The starting design is a nanobody (VHH) that lies against a helical face of its target, a TraR/DksA family transcriptional regulator from Sphingomonadales. All structures and effects on binding described here are computational predictions, not measurements.

Target sequence: MADLAKAKELLDSQLAEMKARLEHIESDLAEPMDADSSERAAQMEDDESLEGQAAVVSRRITATQRALLRVEDGSYGECLECGADISEGRLNARPESVLCIACAQKG

Starting design: QVQLVESGGGLVQVGGSLRLSCVVSGSIGRSSLMGWYRQAPGKRREMVADIDYYSSPEYAGSVKGRFTISRDNAKKTSYLQMNNVKPEDTGVYYCRLVQGGSYWGQGTQVTVSS

A model of the two together, with the target as the first chain:
């Protein structure tokens, strides 16, 4: 059985951390393009990497938000695939988890 | 500020189809989650579907295979396509936006009749 108060605390903390990280990435992406052609080319490469990082962080934010919504509706801690309880250790390490270890290893 | 406006609700026959839309006024970020919830008379509001900015959806088990959620980020709109509707799908449908805070529309009535 998941400890909902602990899960919410972990999820809220993780959400705040990931949102701060996304804000930083988005600030870097908003920097004006340099007029110098060599600096412009380097900035374009950095922006492509930053867009990839933003997507990864954004998807983790969304997974964390979805987990918080599952806490709200009472379904938190149940494997989406098989319905078994997700272990407390797994939820403590990664509170946005949606699959038990057995189902996670199948994919 | 952020406002959500649902449309598309109404009367639909069992087995029929209905499409709901929700338009957001205001900014939508990369970490936004758009969703649909419903509340039947005498029951608690329940999640029906949600979808992230990158169009990765999740569904309640009771609607999986029958309903499809989608979003158009340029139009700041989410859609809920309801197919093969059943009497238990009757209720008030609310759109929700989660980004920093949680924002709700006023709801649109869906009534499934035989």
């Amino acid at each position: 059985m998941a400890d909902l108060a602990k899960a919410k605390e972990l999820l809220d903390s993780q959400l705040a951390e990931m949102k701060a990280r996304l804000e930083h990435i988005e600030s870097d992406l908003a920097e004006p393009m340099d007029a110098d052609s060599s600096e412009r080319a380097a900035q374009m490469e950095d922006d492509e990497s930053l867009e990839g990082q933003a997507a990864v962080v954004s998807r983790r934010i969304t997974a964390t938000q979805r987990a918080l919504l599952r806490v709200e509706d009472g379904s938190y801690g149940e494997c989406l695939e098989c319905g078994a309880d997700i272990s407390e250790g797994r939820l403590n390490a990664r509170p946005e988890s949606v699959l038990c270890i057995a189902c996670a290893q199948k994919g | 500020q952020v406002q959500l406006v649902e449309s598309g609700g109404g009367l639909v026959q069992v087995g029929g189809s209905l499409r709901l839309s929700c338009v957001v006024s205001g900014s939508i970020g990369r970490s936004s989650l758009m969703g649909w919830y419903r509340q039947a008379p005498g029951k608690r509001r329940e999640m029906v579907a949600d979808i992230d900015y990158y169009s990765s959806p999740e569904y309640a088990g009771s609607v999986k295979g029958r309903f499809t959620i989608s979003r158009d980020n340029a139009k700041k709109t989410s859609y809920l396509q309801m197919n093969n509707v059943k009497p238990e799908d009757t209720g008030v449908y609310y759109c929700r936006l989660v980004q920093g805070g949680s924002y709700w529309g006023q709801g649109t009535q869906v009534t499934v009749s035989s």

Residues are numbered sequentially along each chain, not by an antibody scheme. Binder R30 in CDR1 and R96 in CDR3 pair with target glutamates. In CDR2, binder D50 and E58 form salt bridges with target R66, while binder D52 rests on target T62.

## Design 1: R30K

Binder R30 forms salt bridges with target E26 and E51 and lies against target A54. With lysine in its place, computed binding goes down. K30 only grazes target E26, suggesting that charge alone cannot replace arginine's reach and broad hydrogen-bonding tip.

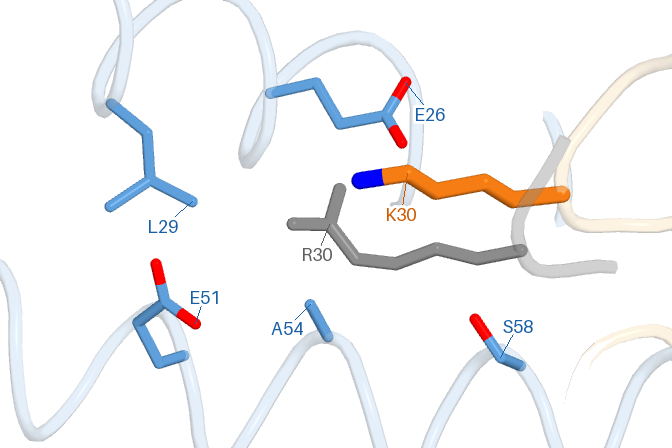
R30K near target E26 and E51, with the old side chain gray, the new one orange and target residues blue. Only one of the repeated predictions is pictured each time, with dashes for its possible hydrogen bonds; the text follows the consensus of the predictions, so the two can differ.

## Design 2: E58L

Binder E58 pairs with target R66 and R70. Swapping it for leucine makes computed binding go up, and this becomes the best design so far. L58 nestles against target R66, L80 and V98. The framework joins in: binder M47 and G61 meet target L80, and binder K64 pairs with target E81. Covering this nonpolar patch probably outweighs the lost salt bridges.

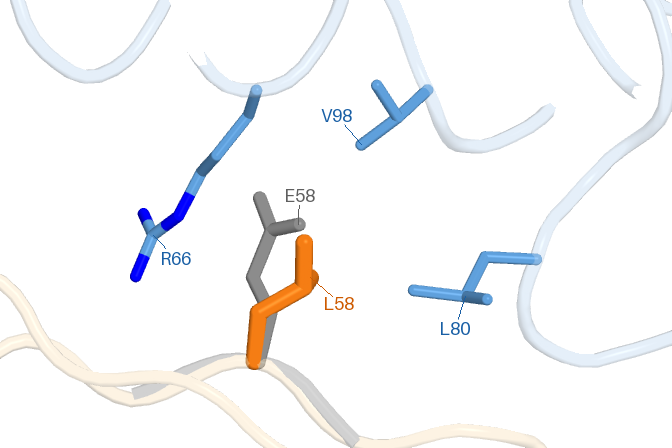
E58L with target R66, L80 and V98, the old binder overlaid on the new pose.

## Design 3: S31Q, S56R, Y59F

Binder S31 touches target I61, the backbone of binder S56 hydrogen-bonds to target R66, and binder Y59 skims target L80. Computed binding goes up, and all three swaps are carried forward. Q31 adds contact with target K19 and L22 and a backbone hydrogen bond to target Q65. R56 reaches target S58 and the like-charged R59, while F59 changes little. The longer side chains may help, but no single swap can be credited.

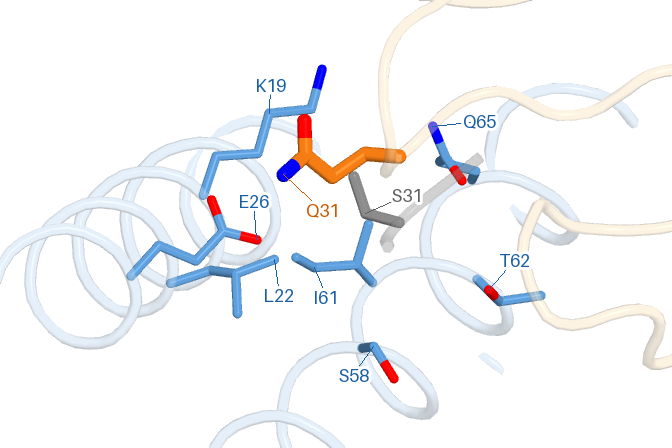
S31Q among target K19, L22, I61 and Q65.

## Design 4: L33S, R56D, V98F

Binder L33 rests on target Q65, binder R56 contacts target S58, R59 and R66, and binder V98 meets target L69. Computed binding goes down sharply. D56 pairs with target R59, S33 meets target T62, and F98 lies on target Q65 and R66. However, the binder shifts, losing hydrogen bonds to target T62 and Q65 and its salt bridge to target E72, which may explain the drop.

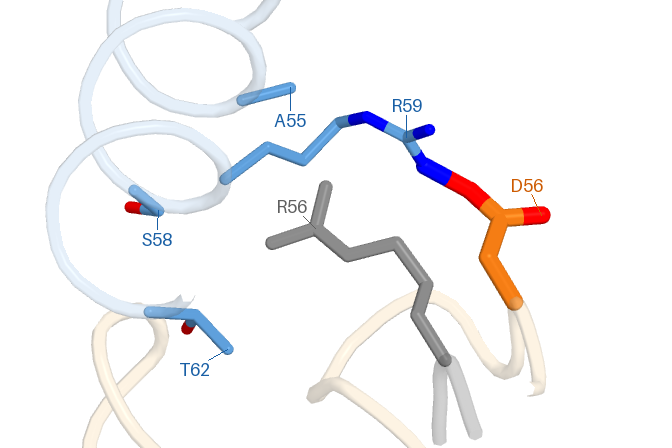
R56D beside target S58 and R59.

## Design 5: I51M, F59L, R96N

Binder I51 and F59 only brush target R66 and L80, respectively, whereas binder R96 forms a salt bridge with target E72. Together the swaps send computed binding far down. M51 has no stable contact, L59 stays peripheral, and N96 merely grazes target L69. The missing salt bridge is a plausible cause, though it is not tested separately.

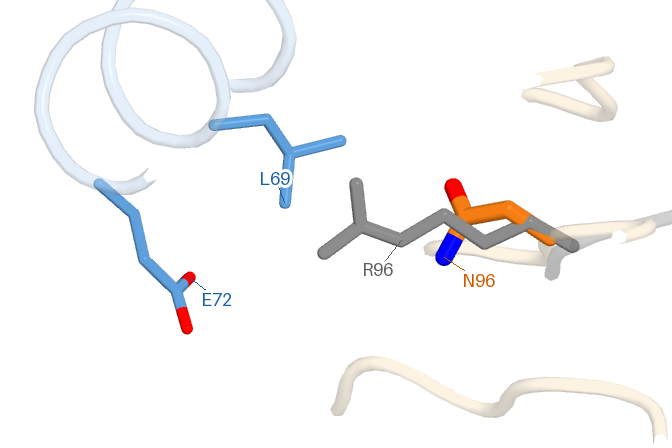
R96N with target L69 and E72.

## Design 6: D52E, Y54D, L58F

Binder D52 hydrogen-bonds to target T62, binder Y54 leans on target S58, and binder L58 sits against target R66 and L80. Computed binding goes down steeply. E52 gains a salt bridge to target R66 and F58 covers the nonpolar patch, but D54 loses contact, and hydrogen bonds to target S58, T62, Q65 and R66 disappear. Added bulk at binder positions 52 and 58 may disturb the fit.

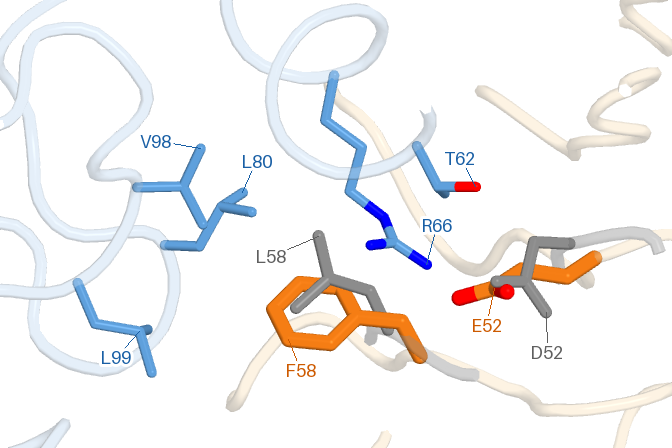
L58F and D52E against target T62, R66, L80 and V98.

## Design 7: P57I

Binder P57 makes only glancing contact with target R66. After the swap, computed binding goes down. I57 is just as peripheral, and binder R44 loses its hydrogen bond to the target D73 backbone. The local contacts explain little, but proline's rigidity may help shape CDR2.

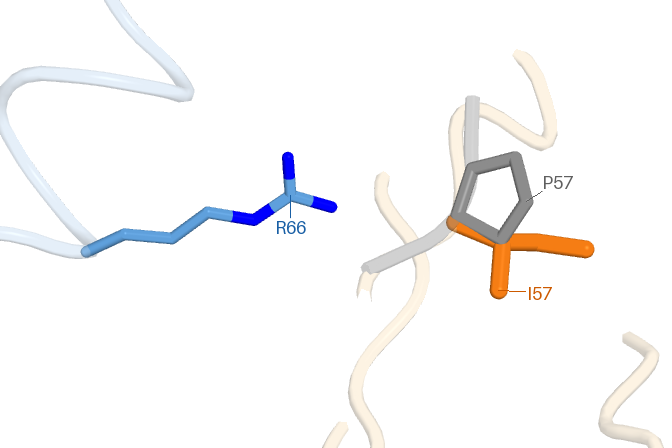
P57I next to target R66.

## Design 8: G100D

Binder G100 lies just within reach of target K19. Computed binding is essentially unchanged, and the swap is not kept. D100 finds no lasting partner, so it probably sits too far out to use the lysine's charge.

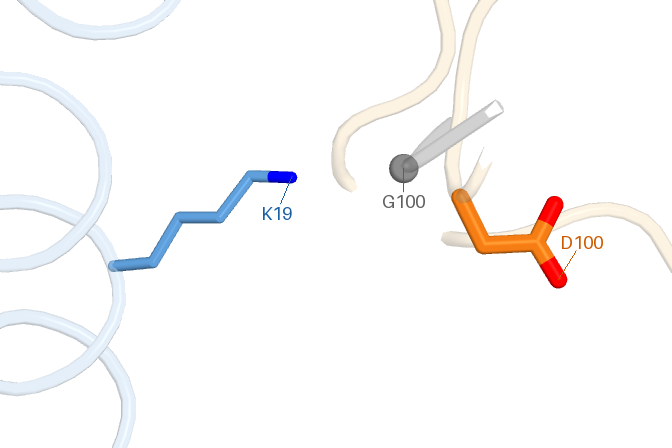
G100D near target K19.

## Design 9: R56L

The side chain of binder R56 hydrogen-bonds to target S58 and lies against target R59. With leucine, computed binding stays about level, and arginine is retained. L56 keeps only the backbone hydrogen bond to target R66. Arginine's side-chain contacts may be worth little, or be offset by charge repulsion.

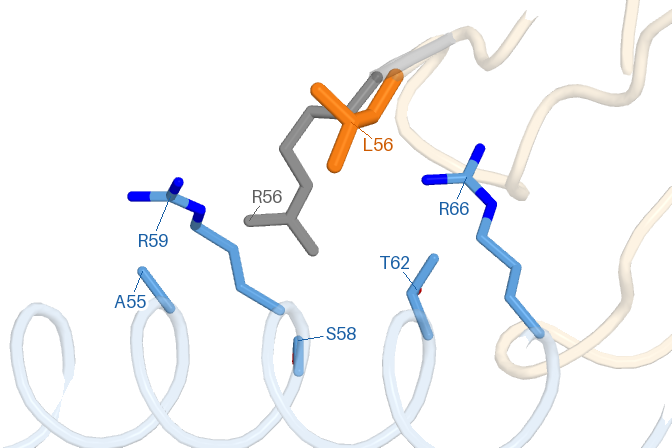
R56L with target S58, R59 and R66.

## Design 10: L33G

Binder L33 presses against target Q65. Without its side chain, computed binding goes far down. G33 scarcely reaches target T62, and the binder moves, giving up hydrogen bonds to target T62 and Q65. Leucine's bulk probably helps seat the binder on the helix.

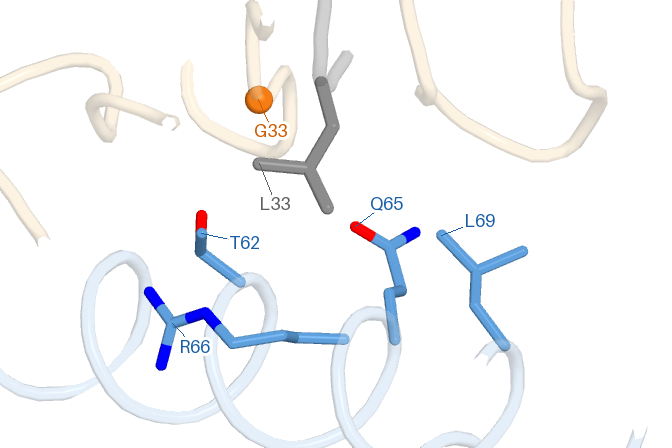
L33G facing target T62, Q65, R66 and L69.

## Design 11: Y54D

Binder Y54, which leans on target S58, is now swapped alone. Computed binding goes up, making this the best design so far. D54 hardly contacts target S58, while binder M47 gains contact with target R70. The contacts offer no clear explanation, though a negative charge may suit the neighborhood of target R59. The drop in design 6 therefore likely arises from its other swaps or their combination.

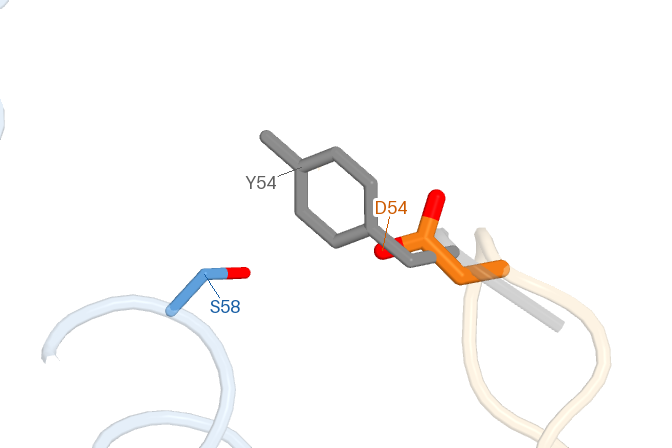
Y54D beside target S58.

## Design 12: Q31A, R56S, L58Y

Binder Q31 contacts target I61 and Q65, binder R56 meets target R59 and R66, and binder L58 covers target R66, L80 and V98. Computed binding goes down by a wide margin. A31 touches target S58 and I61 but loses the bond to target Q65, S56 keeps only its backbone bond, and Y58 retains leucine's partners. As in design 6, a ring at binder position 58 accompanies loss of the hydrogen bond to target T62, hinting at crowding without isolating it.

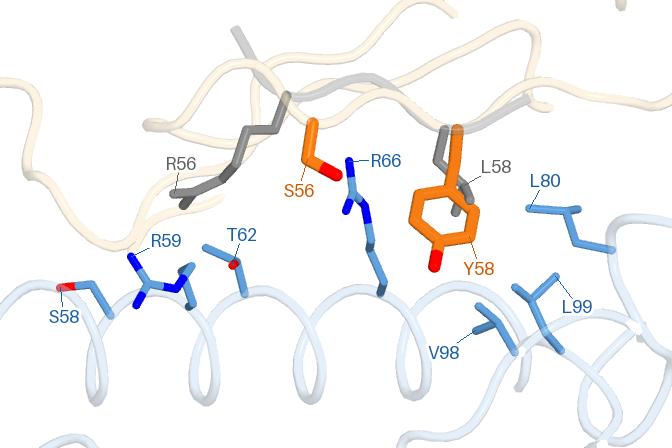
L58Y and R56S with target R59, R66, L80 and V98.

## Design 13: Q31V

Binder Q31 rests on target I61, and its backbone hydrogen-bonds to target Q65. With valine, computed binding goes down. Both contacts survive, so they do not explain the result, although binder M47 parts from target R70. A long, flexible polar side chain may fit here better than a short, branched one.

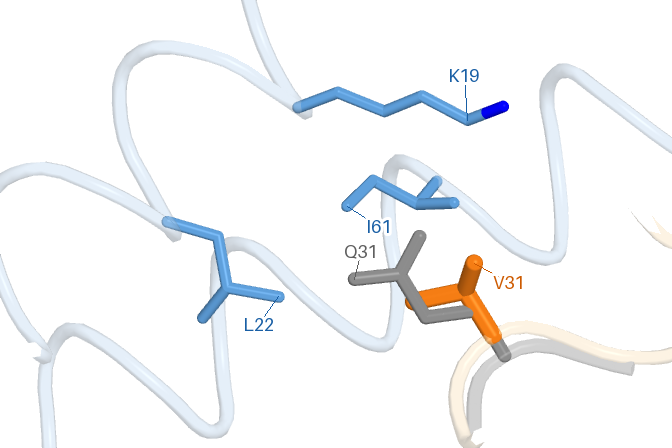
Q31V near target K19, L22 and I61.

## Design 14: R30E, P57G, R96L

Binder R30 and R96 pair with target E26 and E72, respectively, and binder P57 brushes target R66. Computed binding goes down sharply. E30 and G57 hold no stable contact, L96 settles on target L69, and the binder changes position. Losing both charge pairs is a likely cause, perhaps compounded by a looser CDR2.

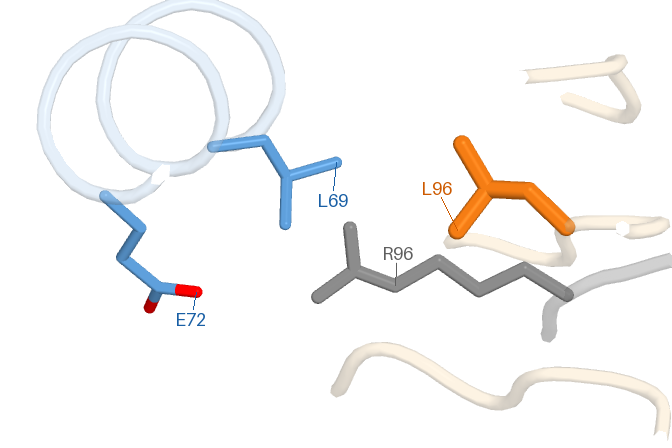
R96L with target L69 and E72.

## Design 15: L33Q

Binder L33, lying against target Q65, is swapped for a polar residue of similar size. Computed binding goes far down. Q33 hydrogen-bonds to target Q65 and the target T62 backbone, but binder Q31 loses its own bond to target Q65. Together with the glycine and serine designs, this suggests that the position needs nonpolar bulk.

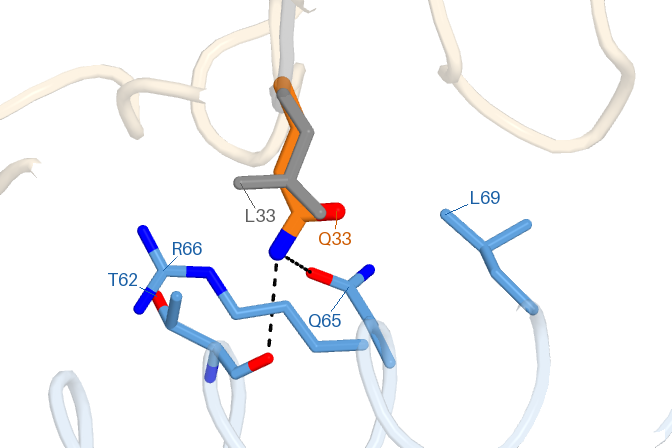
L33Q facing target T62 and Q65.

## Design 16: D50E, D52E, F59H

Binder D50 pairs with target R66, binder D52 hydrogen-bonds to target T62, and binder F59 skims target L80. The swaps bring computed binding steeply down. Both glutamates pair with target R66, E50 also reaches target R70, and H59 remains marginal. Hydrogen bonds to target T62 and Q65 vanish, so the longer acids may gain salt bridges at the expense of close fit.

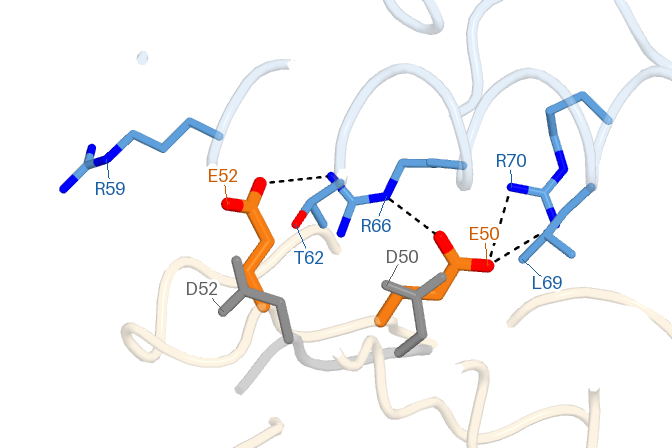
D50E and D52E around target T62, R66 and R70.

## Design 17: V98L

Binder V98 sits against target L69. Computed binding holds roughly steady, and valine stays. L98 also reaches target Q65, while binder L33 loses that contact, so the swap may simply redistribute the packing.

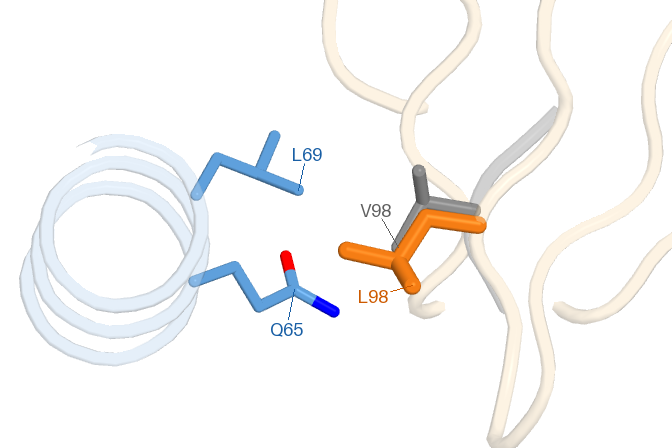
Binder V98L beside target Q65 and L69.

## The final design and what the target favors

The best design overall is design 11, which carries S31Q, Y54D, S56R, E58L and Y59F. Its computed binding is far above that of the start, and its interface is predicted with confidence.

Final design: QVQLVESGGGLVQVGGSLRLSCVVSGSIGRQSLMGWYRQAPGKRREMVADIDYDSRPLFAGSVKGRFTISRDNAKKTSYLQMNNVKPEDTGVYYCRLVQGGSYWGQGTQVTVSS

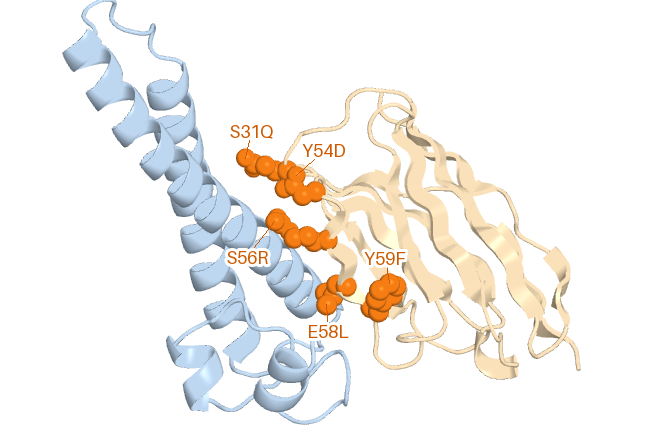
The final complex, with the target pale blue, the binder pale orange and side chains that differ from the start as orange spheres.

The predictions favor leucine at binder position 33, against the target helix, and at binder position 58, where it meets target L80 and V98 and appears to draw the framework in. They favor arginine at binder position 30, opposite target E26, along with binder Q31 and P57, and aspartate over tyrosine at binder position 54. Combined swaps suggest, less firmly, keeping binder R96 opposite target E72 and the short binder acids D50 and D52 at target R66 and T62. Binder positions 56, 98 and 100 tolerate the single swaps tried.

The predictions argue against small or polar residues at binder position 33 and, more tentatively, against rings at 58 or longer acids at 50 and 52. New polar contacts appear to be a poor trade when they displace the existing hydrogen bonds to target T62 and Q65.